# Mutating an antibody Fv against a DUF305 domain

A lysine projects from a helical face of the DUF305 domain-containing protein from Pseudomonadota, and in the starting complex it lies among aromatic and acidic side chains from both chains of an antibody Fv. All structures and effects described here are computed rather than measured, each outcome coming from a comparison of predicted interfaces.

Target sequence: MSLKLITAAVMLAATFTSPLVAQEMDHSKMGHGSMQTMAQPKGDNGPSSQAFAEANATMHEGMDITFTGNADIDFVRGMIAHHRGAIDMAKIELEYGKDENLRKLAEGIISAQEAEIKTMKDWLARNGG

Starting Fv: VH: EVQLVQSGAEVKKPGASVKVSCKASGYTVTNSYPYWVRQAPGQGLEWIGEINLANGLTNFNEKFKSRATLTVDTSTSTAYLELSSLRSEDTAVYYCARSWPEFYWGQGTLVTVSS VL: DIQMTQSPSSLSASVGDRVTITCKASQNIDSDLAWFQQKPGKAPKGLIYSASILQSGVPSRFSGSGSGTDFTLTISSLQPEDFATYYCQQYDDYPWTFGQGTKVEIK

Co-folded model of the target and the binder:
Amino acid sequence: MSLKLITAAVMLAATFTSPLVAQEMDHSKMGHGSMQTMAQPKGDNGPSSQAFAEANATMHEGMDITFTGNADIDFVRGMIAHHRGAIDMAKIELEYGKDENLRKLAEGIISAQEAEIKTMKDWLARNGG
Amino acid sequence: EVQLVQSGAEVKKPGASVKVSCKASGYTVTNSYPYWVRQAPGQGLEWIGEINLANGLTNFNEKFKSRATLTVDTSTSTAYLELSSLRSEDTAVYYCARSWPEFYWGQGTLVTVSS
Amino acid sequence: DIQMTQSPSSLSASVGDRVTITCKASQNIDSDLAWFQQKPGKAPKGLIYSASILQSGVPSRFSGSGSGTDFTLTISSLQPEDFATYYCQQYDDYPWTFGQGTKVEIK
């Protein structure tokens, strides 16, 4: 099944590089040096745009783990943070979004990725996480 | 609809063992973990441990690890808690619970330990 | 172990009141928090998971918020059937732990 391989590669590429985040960041700003500065959305500045910018910043911070050199541990720790970000975005869709099909997709994302986070946390508990 | 039905109340003497069952119905459970919680009279909730349905592996509250055994019979969708070397302070209502991602609880099983 | 501290331990309220219960974790638990309702002699009932997601069949007057260490359960307009003890539970790190409970009584 090529979809699982494509999904894993896309997720890995999304975790290492985000062209939208890089393209939307103002290169002249010093925002990276302060944990006190809220992420500012590019373009619209309404409540949903602020929520998405916050969710993205939180995910990237959580994915910035100290690597152990054990690929299984590093994968699980990073992927838990990644899944949390996906759940956060899905919650924002449920709060602000109006399209019935996307809202259904968001519900499915939350359910599936909560279950995967549970599985990954169980693995960590057994294997030194 | 999810239902967790537990075995009936037990009265035991100190030093004995008890085995409580918890049968699930009305829900196809994948990647869920049956877990057990107890509540002593008038007290709060205390997590005992959980078992992974897929592989039978467990995680325990260290307080119970030496005395508790969690098993599952997948053919009957039934989880079991066995607690050995009972003491009077083990008197409590024992609950089974499951989550995916919603949390569902059995009705509770009163275990009374007295001489 | 992660300690969960609920406040208040008890409160008295009237039907129609807005009730707020807090739960504080001793370390970051992200959003891995559930809320339960328990009536005397009954099993706990799931209300909220993932800090803010309402379980199926739970009335919309219940809501949850927070992440990290500080969490809140809110009942926007208390009903007669809401007088109960409420517990939070973290499921971020083993062992899973519960708050001490908050008893909501009729005034």

Binder residues carry the prefix H: (heavy chain) or L: (light chain) and are numbered sequentially along each chain; target residues have no prefix. The lysine, Lys118, forms a salt bridge with H:Glu50, hydrogen-bonds to L:Tyr94 and rests against H:Tyr33 and L:Trp96. Each step is made on, and compared with, the best design so far, called the reference.

## Step 1: L:Tyr94 to Arg

Mutating L:Tyr94 to Arg in CDR-L3 is predicted to impair binding severely. The tyrosine hydrogen-bonds to Lys118 and lies against Asp122 and Ala125, whereas the arginine variant cannot be placed reliably. A positive charge beside Lys118 is a plausible cause, and the starting design remains the reference.

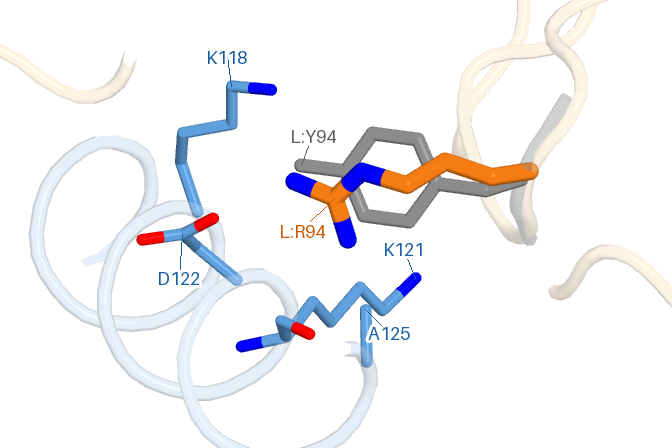
L:Tyr94 to Arg overlaid on the earlier pose, with the old side chain gray, the new one orange, and target Lys118, Lys121, Asp122 and Ala125 blue. Throughout, dashed lines are the polar contacts of just the one model drawn; a bond that most other predictions lack is treated as absent in the text.

## Step 2: L:Trp96 to Tyr

In the same loop, L:Trp96 to Tyr is predicted to improve binding and is carried forward. Packing against Lys118 gives way to a hydrogen bond, suggesting that a hydroxyl able to accept from the lysine's ammonium group suits this position better than the larger indole.

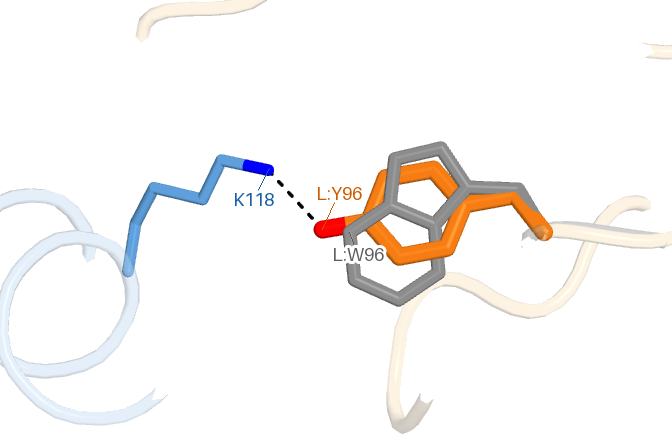
L:Trp96 to Tyr beside Lys118, with the old binder overlaid on the new pose.

## Step 3: L:Asp32 to Tyr

Changing L:Asp32 to Tyr in CDR-L1 sharply diminishes predicted binding and is not kept. The aspartate forms salt bridges with Arg84 and Lys121, although it also lies near the like-charged Glu114. The variant has no dependable pose, so crowding of this charged patch by the ring is only a possibility.

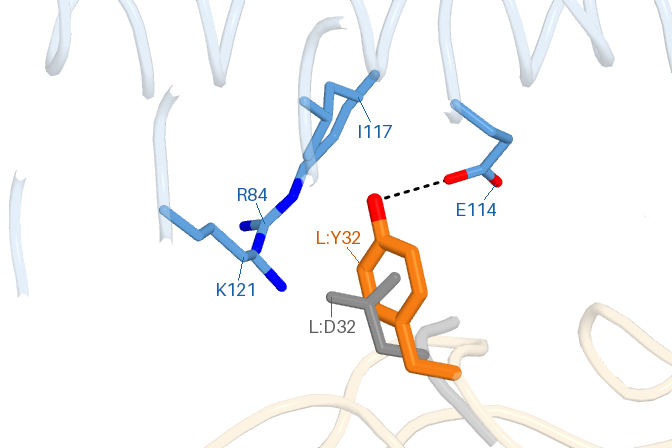
L:Asp32 to Tyr among Arg84, Glu114, Ile117 and Lys121.

## Step 4: H:Thr30 to Pro and H:Glu102 to Met

Together, H:Thr30 to Pro in CDR-H1 and H:Glu102 to Met in CDR-H3 are predicted to boost binding, and both enter the reference. Neither position contacts the target consistently before or after, so the contacts do not explain the gain, and neither mutation can be credited alone.

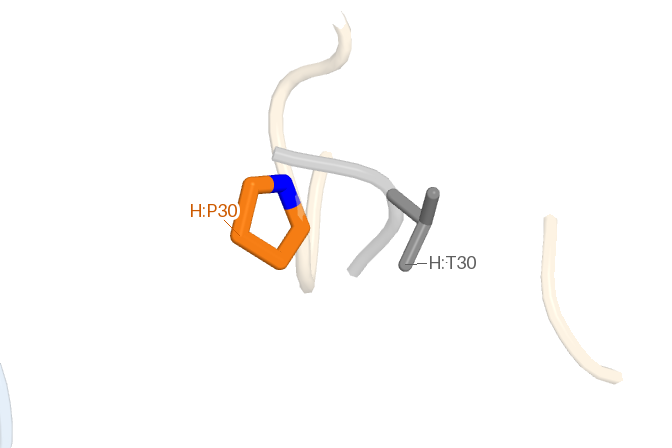
H:Thr30 to Pro, with no target residue near enough to be drawn.

## Step 5: L:Ser52 to Thr, L:Asp92 to Tyr and L:Tyr94 to Met

Combining L:Ser52 to Thr, L:Asp92 to Tyr and L:Tyr94 to Met leaves predicted binding essentially unchanged, so the reference stands. In CDR-L2, threonine grazes Lys91 just as serine does. In CDR-L3, L:Tyr92 loses the salt bridge to Lys121 but keeps the backbone hydrogen bond, while L:Met94 gives up the bond to Lys118 and the packing against Ala125. H:Tyr33 also stops packing against Asp122. New contact between H:Pro101 and Glu114 may offset some of these losses.

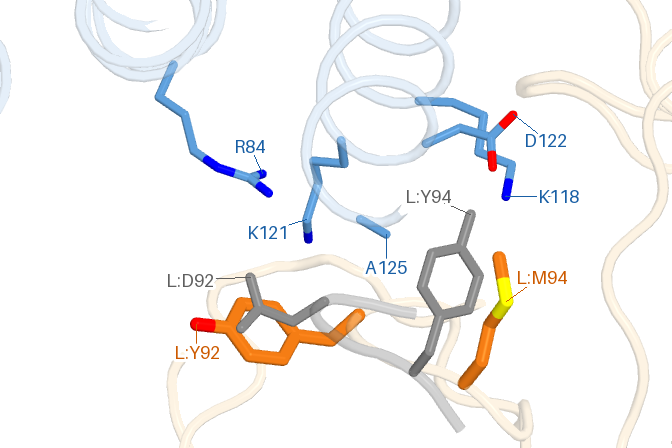
L:Tyr94 to Met and L:Asp92 to Tyr near Arg84, Lys118, Lys121, Asp122 and Ala125.

## Step 6: H:Thr58 to Ser, L:Tyr49 to Arg and L:Ser50 to Gly

The mutations H:Thr58 to Ser, L:Tyr49 to Arg and L:Ser50 to Gly are predicted to impair binding greatly and are discarded. Glycine loses the serine's hydrogen bonds to Lys91 and Glu114, and H:Ser58 lacks the backbone bond to Arg126. The Fv shifts, with framework residue L:Arg49 skimming Ala115 and Thr119, and CDR-H3 loses its packing against Ser111 and Ala115. Any of the mutations could contribute.

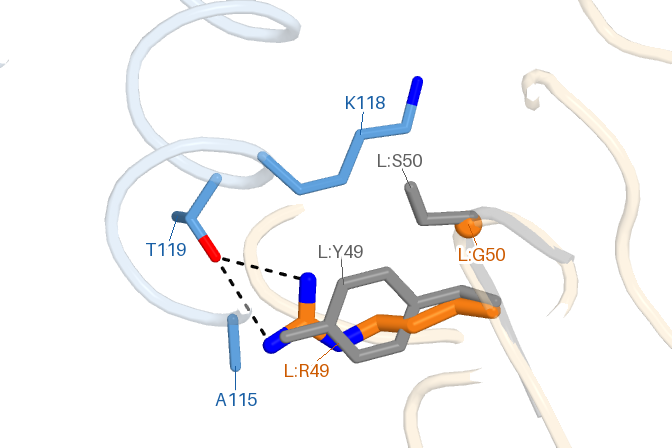
L:Ser50 to Gly and L:Tyr49 to Arg with Ala115, Lys118 and Thr119, the old binder overlaid on the new pose.

## Step 7: L:Asp30 to Tyr

L:Asp30 to Tyr in CDR-L1 is predicted to boost binding and joins the reference. Both side chains lie against Arg84, so the type of contact is unchanged. The aromatic ring probably offers the flat guanidinium group a broader surface, perhaps with cation–π attraction.

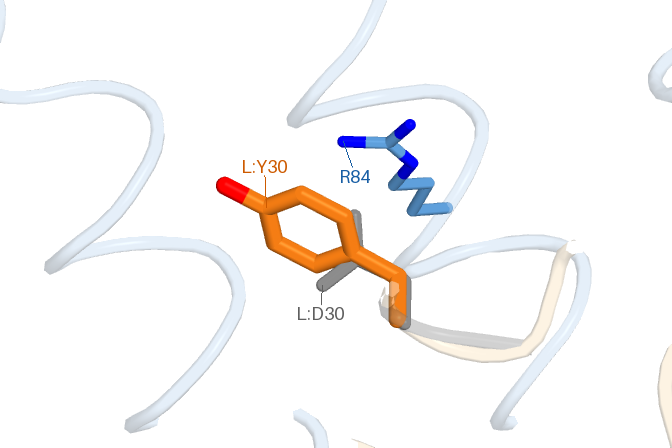
L:Asp30 to Tyr beside Arg84.

## Step 8: H:Glu50 to Asp

Shortening H:Glu50 to Asp in CDR-H2 is predicted to diminish binding, and the reference is unchanged. The salt bridge to Lys118 survives, the close approach to the like-charged Asp122 disappears, and H:Asn59 gains a hydrogen bond to Arg126. However, Asp122 loses its packing with H:Tyr33 and its hydrogen bond with H:Asn52, which may outweigh those benefits in this setting.

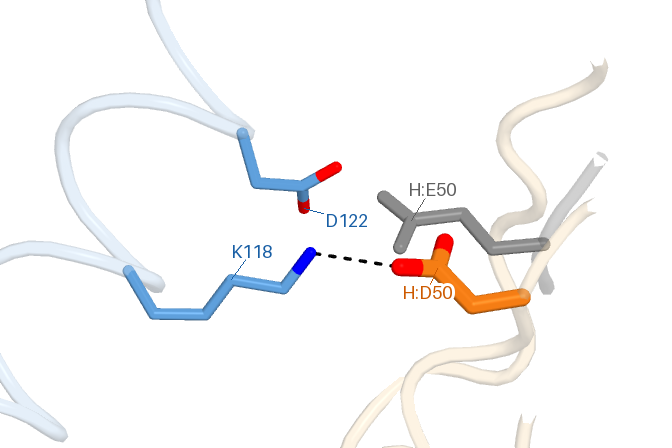
H:Glu50 to Asp near Lys118 and Asp122.

## Step 9: L:Tyr30 to Arg, L:Tyr94 to Gly and L:Tyr96 to Arg

With L:Tyr30 to Arg, L:Tyr94 to Gly and L:Tyr96 to Arg, predicted binding is severely impaired, and none is kept. L:Arg30 brings its positive charge against Arg84, and both CDR-L3 positions lose their hydrogen bonds to Lys118. The pose changes, creating some contacts but breaking the salt bridge from L:Asp32 to Arg84. Repulsion from the target's basic residues is a likely contributor.

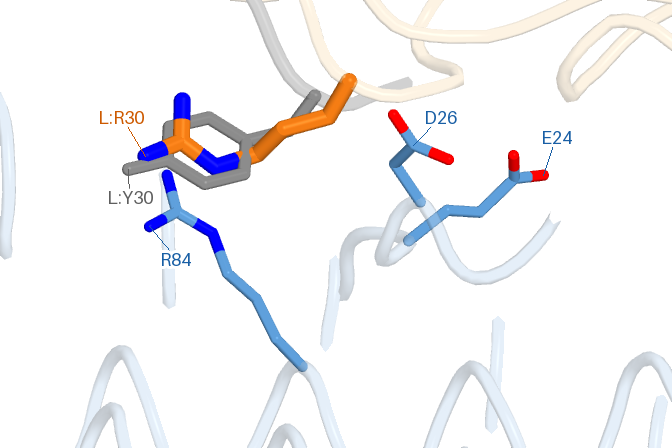
L:Tyr30 to Arg near Glu24, Asp26 and Arg84.

## Step 10: H:Glu50 to Gln

H:Glu50 to Gln is predicted to diminish binding greatly and is rejected. The neutral amide only brushes Lys118, and H:Tyr33 and H:Asn52 release Asp122, although L:Tyr94 now engages it. Glutamine preserves length yet fares worse than aspartate, which suggests that charge matters more than reach here.

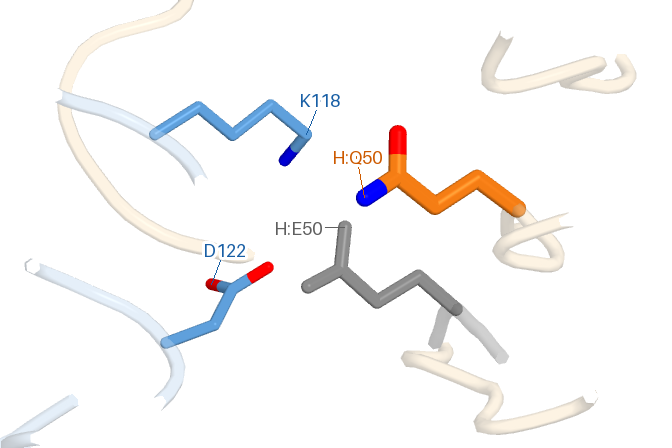
H:Glu50 to Gln near Lys118 and Asp122.

## Step 11: H:Asn52 to Phe and L:Tyr94 to Trp

Pairing H:Asn52 to Phe with L:Tyr94 to Trp is predicted to impair binding, so neither is retained. In CDR-H2, phenylalanine loses the hydrogen bond to Asp122 and scarcely reaches Thr119. Tryptophan rests on Asp122 and Ala125 without bonding to Lys118, and H:Tyr33 loses its bond to Asp122. The larger rings and a new bond from H:Asn59 to Arg126 apparently fail to compensate.

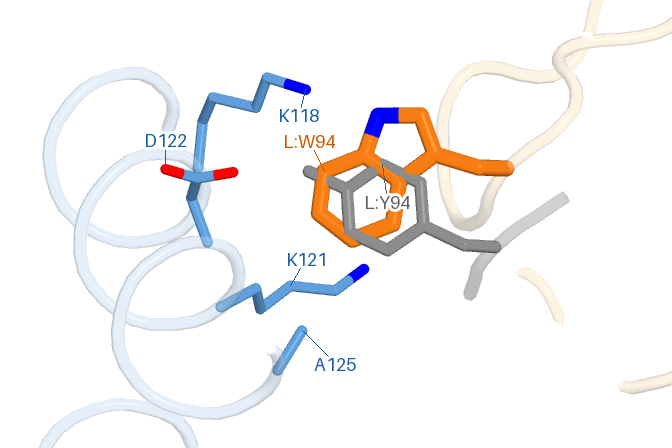
L:Tyr94 to Trp among Lys118, Lys121, Asp122 and Ala125.

## Step 12: L:Asp32 to Asn and L:Tyr49 to Lys

L:Asp32 to Asn together with L:Tyr49 to Lys sharply diminishes predicted binding, and the pair is dropped. One removes the charge facing Arg84 and Lys121; the other replaces a ring at the fringe of Ile110 with a cation. A more positive light chain may suit this surface poorly, but the pose is too uncertain to show a cause.

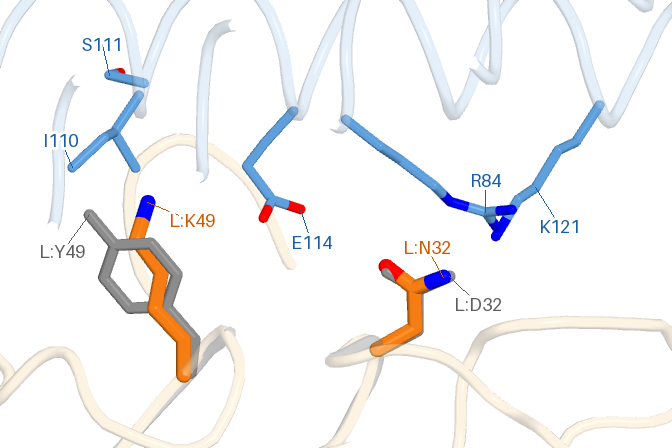
L:Asp32 to Asn and L:Tyr49 to Lys overlaid on the earlier pose, with Arg84, Ile110, Ser111, Glu114 and Lys121.

## Step 13: L:Tyr91 to Lys

In CDR-L3, L:Tyr91 to Lys is predicted to impair binding heavily, so tyrosine stays. The ring lightly touches Glu114 and Lys121; the lysine grazes only Lys121, while L:Tyr94 gains a bond to Asp122. These modest changes do not explain so large a loss, though repulsion from Lys121 or weaker support for the loop could.

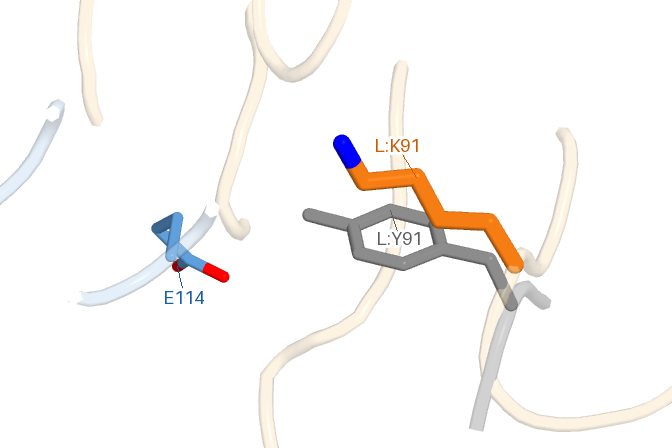
L:Tyr91 to Lys beside Glu114.

## Step 14: L:Ser50 to Arg

Mutating L:Ser50 to Arg in CDR-L2 is predicted to diminish binding severely, and the reference holds. Serine hydrogen-bonds to Lys91 and Glu114, whereas the variant finds no reliable placement. A long cation probably fits poorly where the loop approaches Lys91 so closely.

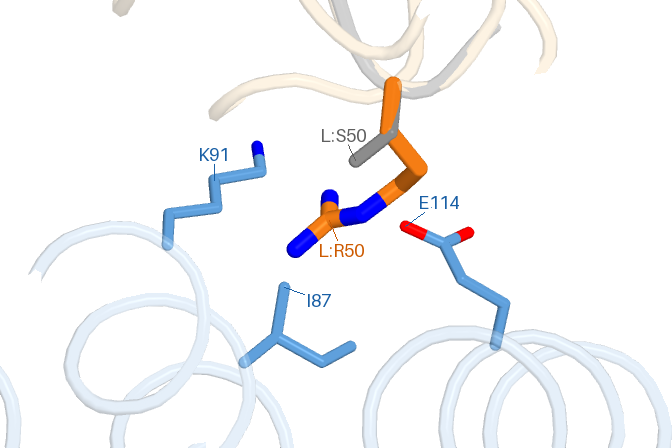
L:Ser50 to Arg overlaid on the earlier pose, with Ile87, Lys91 and Glu114.

## Step 15: H:Glu50 to Asp, L:Asp32 to Ala and L:Tyr94 to Ala

Jointly, H:Glu50 to Asp, L:Asp32 to Ala and L:Tyr94 to Ala are predicted to improve binding, giving a new reference. H:Asp50 keeps the salt bridge to Lys118, while neither alanine makes lasting contact. The Fv settles differently: H:Tyr33 and H:Asn52 leave Asp122, and new hydrogen bonds join H:Tyr33 to Thr119, L:Ser31 to Lys91 and L:Tyr91 to Glu114.

Smaller side chains and the removal of an acid near Glu114 may permit this arrangement. Since H:Asp50 alone is unfavorable in step 8, the gain appears to require one or both alanines, but their roles cannot be separated.

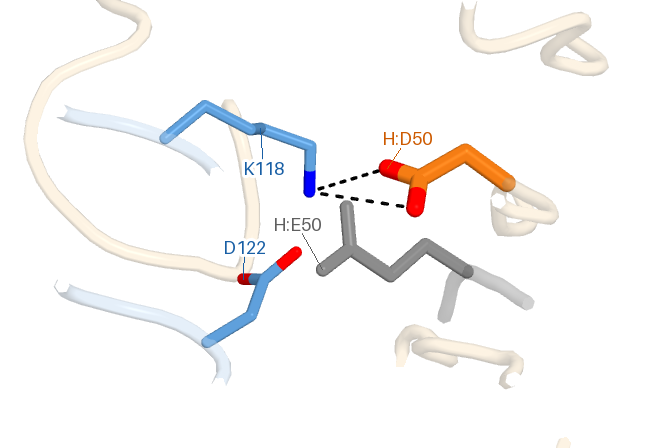
H:Glu50 to Asp with Lys118 and Asp122.

## Step 16: L:Tyr30 to Gly and L:Asp92 to Tyr

L:Tyr30 to Gly with L:Asp92 to Tyr is predicted to impair binding greatly and is not adopted. Glycine removes the ring that now both packs against and hydrogen-bonds to Arg84. L:Tyr92 rests on Arg84 and keeps the backbone bond to Lys121, but forfeits salt bridges to both. Its tolerance in step 5 may reflect the presence there of L:Asp32, another partner for these basic residues.

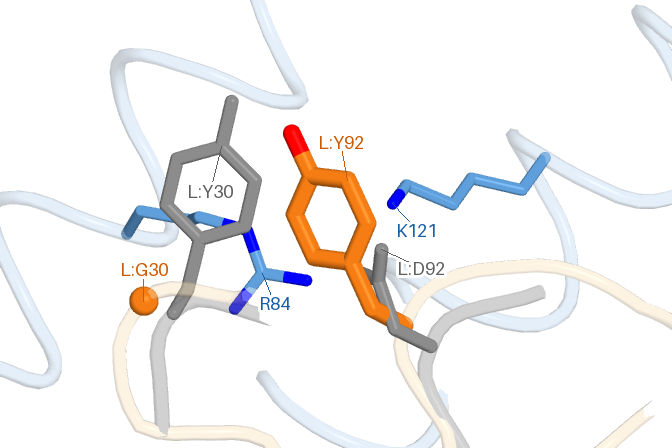
L:Asp92 to Tyr and L:Tyr30 to Gly near Arg84 and Lys121.

## The resulting design and the target's preferences

The best design is the reference from step 15: VH: EVQLVQSGAEVKKPGASVKVSCKASGYTVPNSYPYWVRQAPGQGLEWIGDINLANGLTNFNEKFKSRATLTVDTSTSTAYLELSSLRSEDTAVYYCARSWPMFYWGQGTLVTVSS VL: DIQMTQSPSSLSASVGDRVTITCKASQNIYSALAWFQQKPGKAPKGLIYSASILQSGVPSRFSGSGSGTDFTLTISSLQPEDFATYYCQQYDDAPYTFGQGTKVEIK

It carries H:Pro30, H:Asp50, H:Met102, L:Tyr30, L:Ala32, L:Ala94 and L:Tyr96. Together these are predicted to improve binding greatly over the start, and the interface is modelled with confidence.

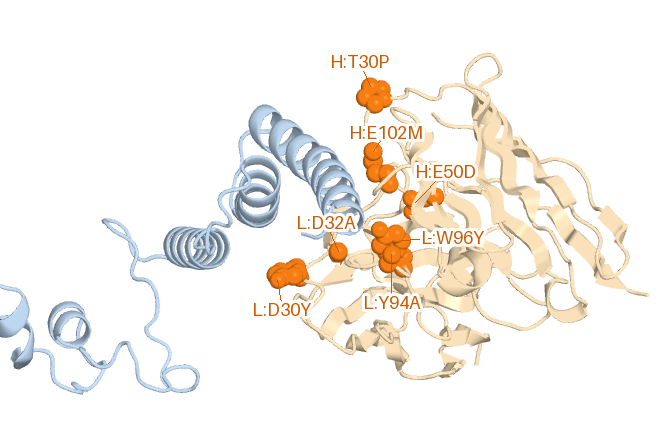
The whole final complex, with the target pale blue, the binder pale orange and side chains that differ from the start as orange spheres.

The predictions favor a binder that meets the target's basic residues with acids and aromatic rings. Lys118 calls for a carboxylate at H:50, a hydrogen-bonding tyrosine at L:96 and packing from H:Tyr33 and H:Trp100. Arg84 favors tyrosine at L:30. In the final pose, L:Asp92 pairs with Arg84 and Lys121, and L:Asp93 also engages Lys121. Around Lys91 and Glu114, the preferred residues are a small, polar serine at L:50 and tyrosine at L:91.

Alanine serves at L:32 and L:94, at least in combination with H:Asp50, so not every initial contact needs preserving. The changes to avoid are neutralizing H:50, placing a bulky ring at L:32, stripping Arg84 of its aromatic and acidic partners together, and adding arginine or lysine to the light chain's binding face, which accompanies a large predicted loss wherever it is tried.